User: The target is the replication-relaxation protein.

Target sequence: MDRRAFKQQRQEDILLSLKKFDYLTRSQIQIIHDLKGDRNANRVLNDMAEYLGTFRHEGNIVYYLNKNGRERIQHDVIRKKTPNIQHFLVRNQLWMHLKRPHSWQNEAKIKVGDTSIVCDALFNQKGVTVFVEVDITQPMINNRKKIDRYKKIRELTDQPFHVVWITEIESRKPKLTELSAGLTGRIYTLNEII

Starting binder: MEKPKNIWFIPPINDDEDVEAYKEQIRKVARKRKLSKEDEERILKRFEELAAERRKEGKAILVMKATLSPEGKLLSVKEGEAEERR

All structures and outcomes here are computed predictions, not experimental measurements.

What does the substitution N14A do?

Model: Asn14, in a binder loop, hydrogen-bonds to the backbone of target Ser103. The mutant is a better predicted binder and becomes the template. Alanine rests against Ser103 instead, while binder Asp18 gains a hydrogen bond to target Asn124 and binder Ala60 meets target Gln105. Binder Pro12 leaves target Leu122, but the smaller side chain may let the region settle more comfortably overall.

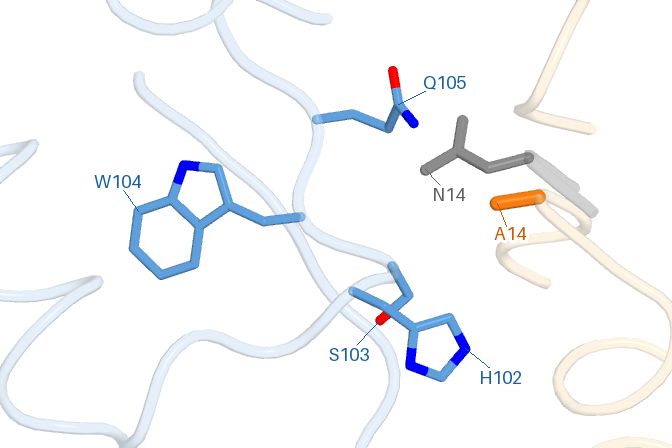
N14A, with the old side chain in gray, the new one in orange, and target His102, Ser103, Trp104 and Gln105 in blue. In every panel, a dashed line is a polar contact in that particular model; the description keeps to bonds found in a majority of the models.

User: What about E83K, in the binder's fourth strand?

Model: Glu83 lies against target Lys109, and their backbones share a hydrogen bond. Predicted affinity is about the same, so the template stays. Lysine loses the packing but keeps the backbone bond, which suggests that strand pairing matters more here than charge.

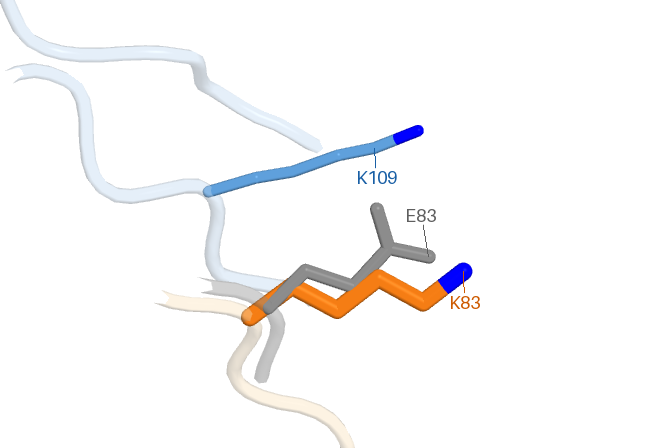
E83K beside target Lys109.

User: How does A21Q fare?

Model: Ala21, in the binder's first helix, only grazes target Lys126 and Gly127. The mutant is level with the template by the score and is not kept. Glutamine hydrogen-bonds to target Asn124, a gain that may merely repay the cost of giving up contact with water.

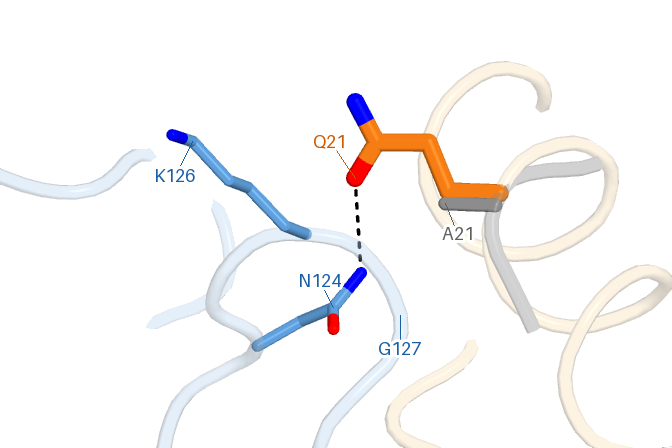
A21Q with target Asn124, Lys126 and Gly127.

User: And E57K, in the second helix?

Model: Binder Glu57 has no lasting contact with the target. Predicted binding is essentially unchanged, and glutamate stays. Lysine finds no partner either, which probably explains why the charge reversal is tolerated.

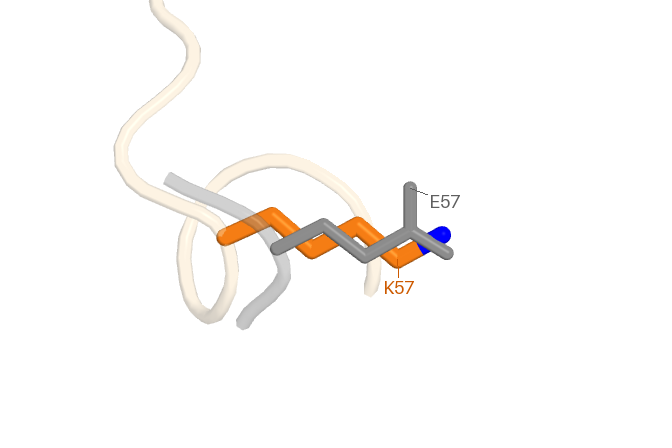
E57K, with no target residue near enough to be drawn.

User: What happens with R86E?

Model: Arg86, the binder's last residue, brushes target Asp76. The mutant is expected to bind about as well as the template, which is retained. Glutamate makes only a glancing contact with target Lys19, so neither charge seems to contribute much in this setting.

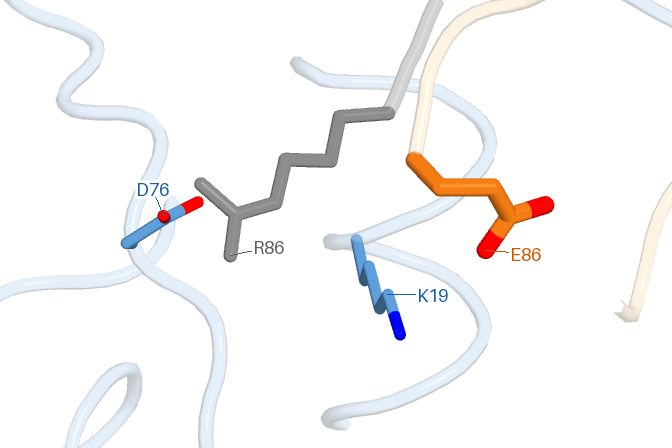
R86E with target Lys19 and Asp76.

User: What about its neighbor, with R85H?

Model: Binder Arg85, in the terminal loop, forms a salt bridge with target Asp22, hydrogen-bonds to the backbone of target Lys19 and lies along target Asn106 and Glu107, though the like charge of target Arg91 is close. The mutant is a poorer predicted binder, so arginine stays. Histidine holds no stable contact with the target, probably because it is too short and too rarely charged to engage this patch.

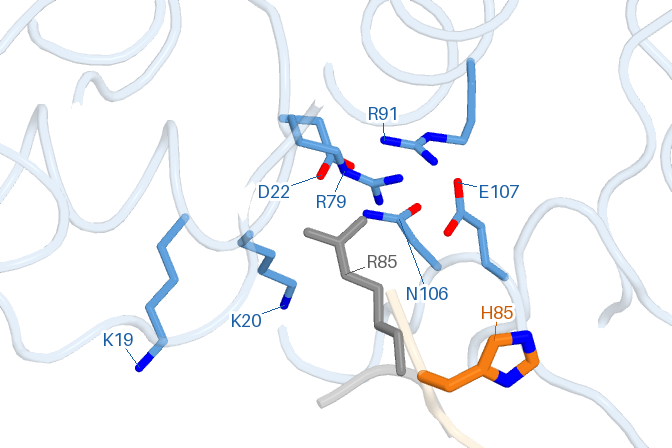
R85H among target Lys19, Asp22, Arg91, Asn106 and Glu107.

User: What does V63Q do in the second strand?

Model: Binder Val63 sits against target Ile110. Predicted affinity is much lower, and the substitution is dropped. Glutamine hydrogen-bonds to the backbone of target Lys111, but the Ile110 contact goes, and binder Ile10 loses target Phe131. A polar amide appears to disturb a hydrophobic cluster at a cost the new bond cannot cover.

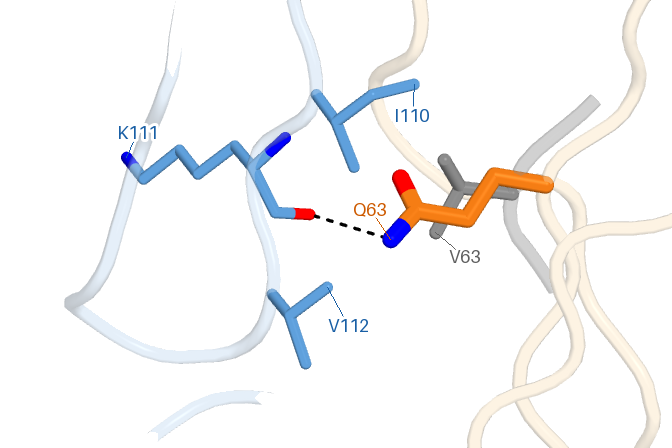
V63Q with target Ile110, Lys111 and Val112.

User: And W8L, in the first strand?

Model: Binder Trp8 spreads over target Val112, Gly113 and Leu156. The mutant is predicted to bind far more weakly and is set aside. Leucine keeps Val112 and reaches target Thr157, adding a backbone hydrogen bond there, but gives up Gly113 and Leu156. Binder Ile10 also slips off Val112. Being hydrophobic is apparently not enough without the breadth of the indole ring.

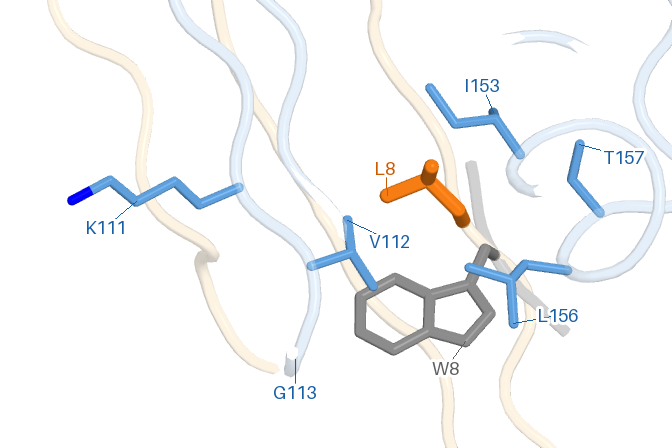
W8L with target Val112, Gly113, Leu156 and Thr157.

User: How does R85N compare with the template?

Model: This again replaces the binder arginine that reaches target Lys19, Asp22, Asn106 and Glu107. The mutant is inferior by the score and is not adopted. Asparagine manages a hydrogen bond to Glu107, but the salt bridge to Asp22 is gone. As with histidine, the likely shortfall is in length and positive charge.

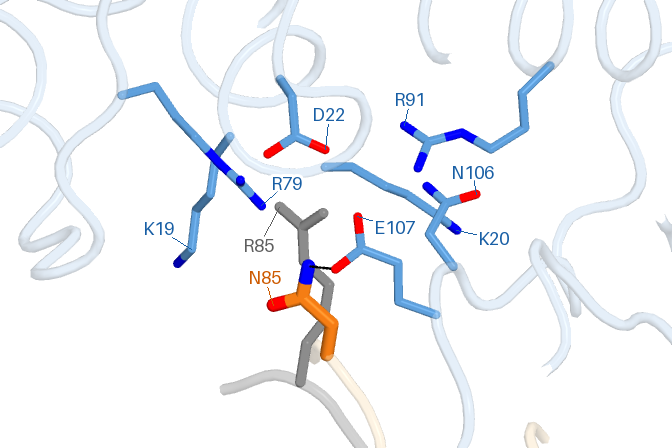
R85N among target Lys19, Asp22, Asn106 and Glu107.

User: What about A82V?

Model: Ala82, in the binder's fourth strand, lightly touches target Lys109 and Ile110. Predicted affinity hardly moves, so alanine remains. Valine touches the same residues just as lightly, and binder Val63 loses its contact with Ile110. The added bulk seems to bring no useful packing.

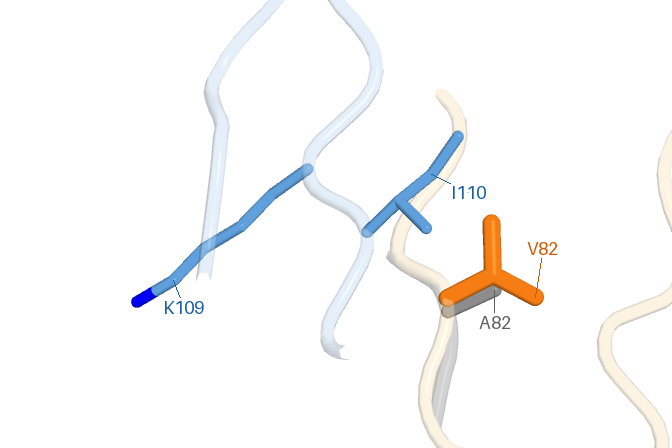
A82V beside target Lys109 and Ile110.

User: And A82L?

Model: The starting point is the same alanine, at the fringe of target Lys109 and Ile110. This mutant is expected to be a much weaker binder and is discarded. Leucine makes no consistent target contact, while binder Ile10 loses Ile110 and binder Ile61 meets target Thr129. A plausible reading is that valine still fits beside the paired strands, whereas leucine forces the binder to shift.

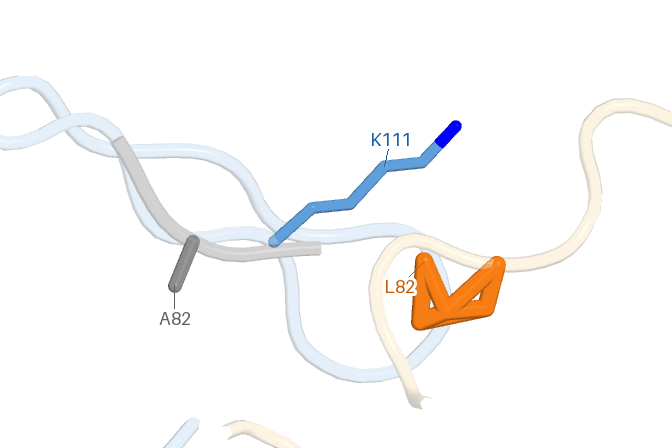
A82L near target Lys111, with the old binder laid onto the new pose.

User: What does A60S do?

Model: Ala60, in a binder loop, rests against target Gln105. The mutant is an equivalent predicted binder, and the template is unchanged. Serine only skims Gln105, so its hydroxyl appears to add little.

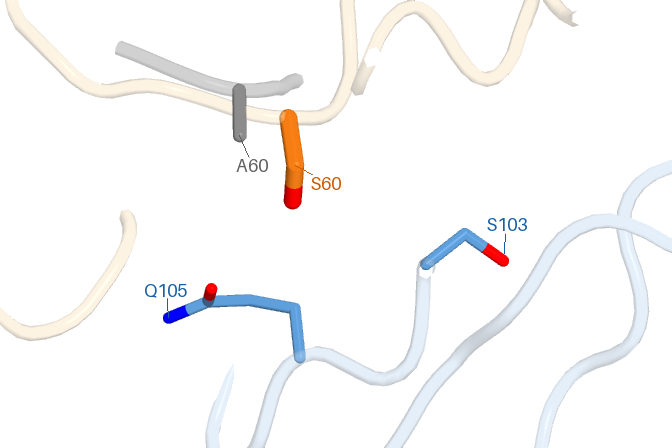
A60S with target Ser103 and Gln105.

User: How about W8Q?

Model: This removes the binder tryptophan covering target Val112, Gly113 and Leu156. The mutant is a far poorer predicted binder, so Trp8 stays. Glutamine still reaches Val112 and Leu156 but misses Gly113, and binder Ile10 parts from target Phe131. Both replacements thus lose Gly113 and unsettle Ile10, suggesting that the flat ring also supports the packing next to it.

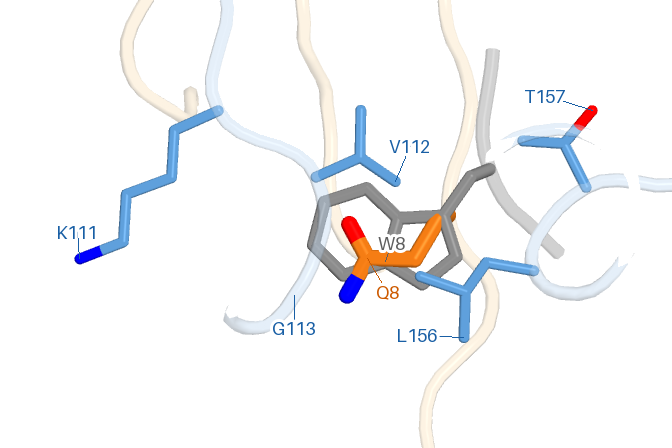
W8Q with target Val112, Gly113 and Leu156.

User: What happens with A60I?

Model: Binder Ala60 offers just a methyl group to target Gln105. The mutant is predicted to bind much more tightly and becomes the template, carrying N14A with it. Isoleucine spans target Ser103 and Gln105. Binder Pro12 now presses against target Leu122 and Phe123 and forms a backbone hydrogen bond to target Asn124, although binder Asp18 loses its own bond to Asn124. The larger side chain probably fills a gap and helps seat the first strand.

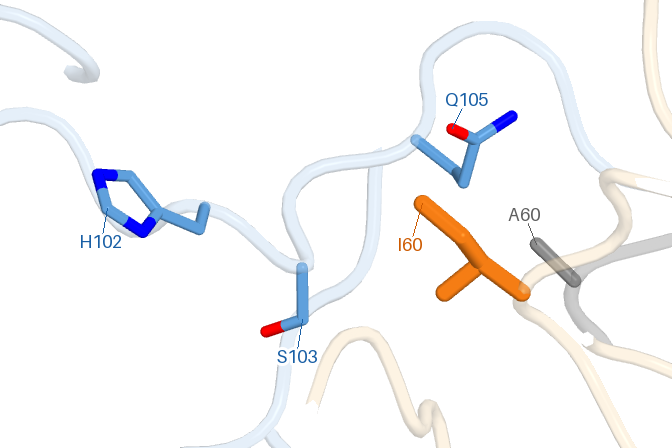
A60I with target His102, Ser103 and Gln105.

User: What does I60L do to that template?

Model: Binder Ile60 contacts target Ser103 and Gln105. With leucine, predicted affinity is far lower, and isoleucine is retained. Leucine keeps only Gln105, binder Pro12 loses its backbone bond to target Asn124, and binder Ile61 leaves target Ile110. The two side chains are isomers, so shape is the likely cause: isoleucine branches closer to the backbone.

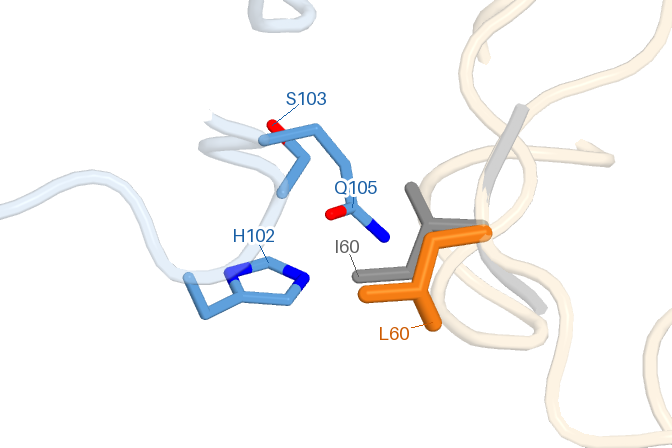
I60L with target His102, Ser103 and Gln105.

User: And I60V?

Model: This trims a carbon from the binder isoleucine that bridges target Ser103 and Gln105. The mutant is expected to be a weaker binder and is not kept. Valine misses Ser103, binder Pro12 loses target Leu122 and its backbone bond to target Asn124, and binder Ala14 loses target His102. Valine has isoleucine's branching without its reach, which may explain why it costs less than leucine.

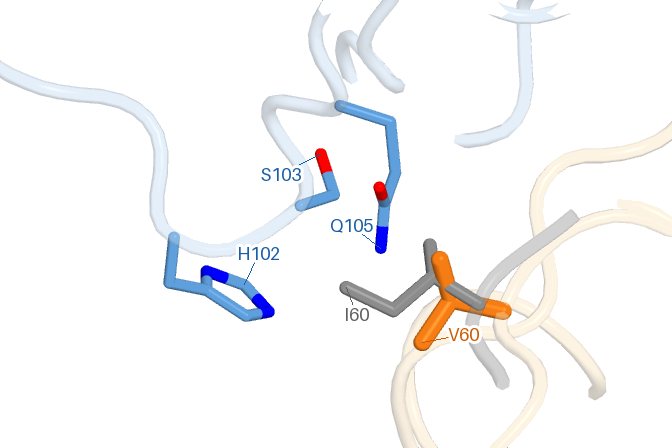
I60V with target His102, Ser103 and Gln105.

User: What about Y22H, in the first helix?

Model: Binder Tyr22 leans on target Gly127 and Gln159 and hydrogen-bonds to the latter. The mutant is far inferior by the score, so tyrosine stays. Histidine bonds to the Gly127 backbone but loses the packing and no longer reaches Gln159. Binder Pro12 and Ala14 shed contacts too. The smaller, more polar ring probably cannot fill the space between the helix and the target.

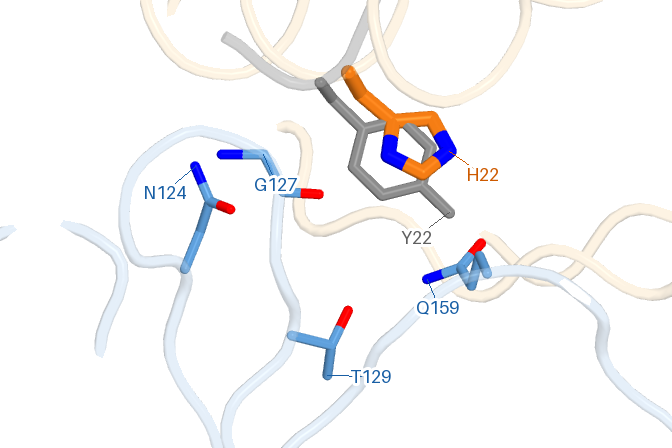
Y22H with target Asn124, Gly127, Thr129 and Gln159.

User: How does P11M fare?

Model: Pro11, in the binder's first strand, makes only faint contact with target Thr129. Predicted affinity is higher, and the mutant becomes the template. Methionine itself just brushes target Thr129 and Gln159, so its own contacts do not explain the gain. The backbone of binder Ile10 now bonds to Gln159, binder Asp18 trades packing for a hydrogen bond to target Asn124, and binder Tyr22 meets Asn124 while losing its bond to Gln159. Removing proline's constraint may let the strand adjust.

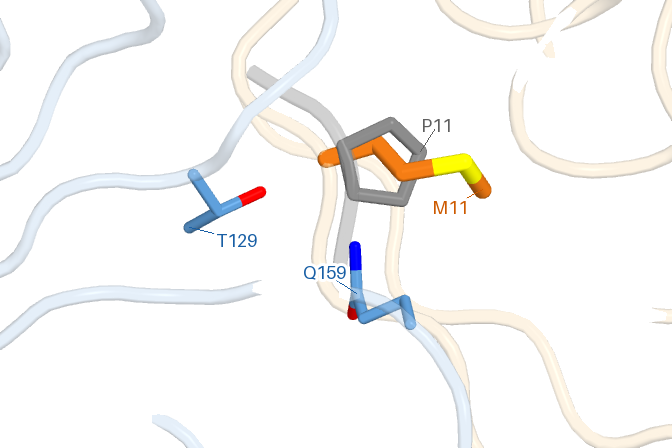
P11M with target Thr129 and Gln159.

User: Which design is best overall?

Model: The one combining P11M, N14A and A60I, which is a far better predicted binder than the start and has a confidently modelled interface.

Final binder: MEKPKNIWFIMPIADDEDVEAYKEQIRKVARKRKLSKEDEERILKRFEELAAERRKEGKIILVMKATLSPEGKLLSVKEGEAEERR

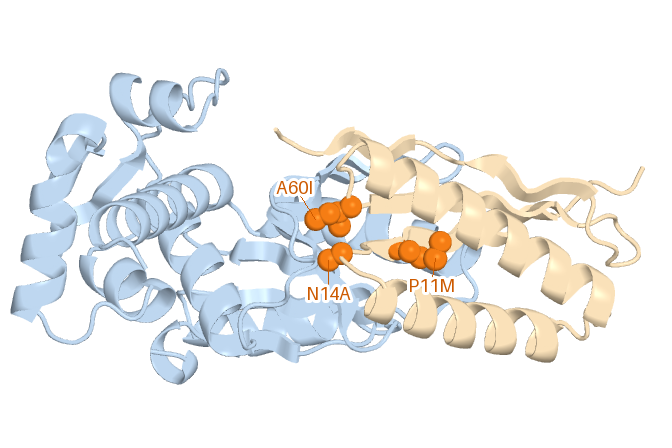
The final complex, with the target in pale blue, the binder in pale orange and the side chains that differ from the start as orange spheres.

User: What does this target want from a binder?

Model: The predictions favor a hydrophobic center. Binder Trp8 lays a broad ring over target Val112, Gly113 and Leu156, while binder Ile10, Ile61 and Val63 gather around target Ile110. Beside them, binder residues 81 and 83 pair their backbones with target Lys111 and Lys109, with a small side chain at position 82 between them.

Around that center, the predictions favor alanine at binder position 14 and isoleucine at 60, facing the target loop from His102 to Gln105, and methionine over proline at 11. Binder Pro12 and Tyr22 engage target Asn124 and Thr129, and a long, positive Arg85 on the binder reaches target Asp22 and Glu107.

They disfavor shrinking binder Trp8, Tyr22 or Arg85, putting a polar amide at 63, placing leucine at 82, or exchanging Ile60 for leucine or valine. Charge reversals at binder positions 57, 83 and 86 make little predicted difference, and a new hydrogen bond does not make up for lost packing at 8, 22 or 63.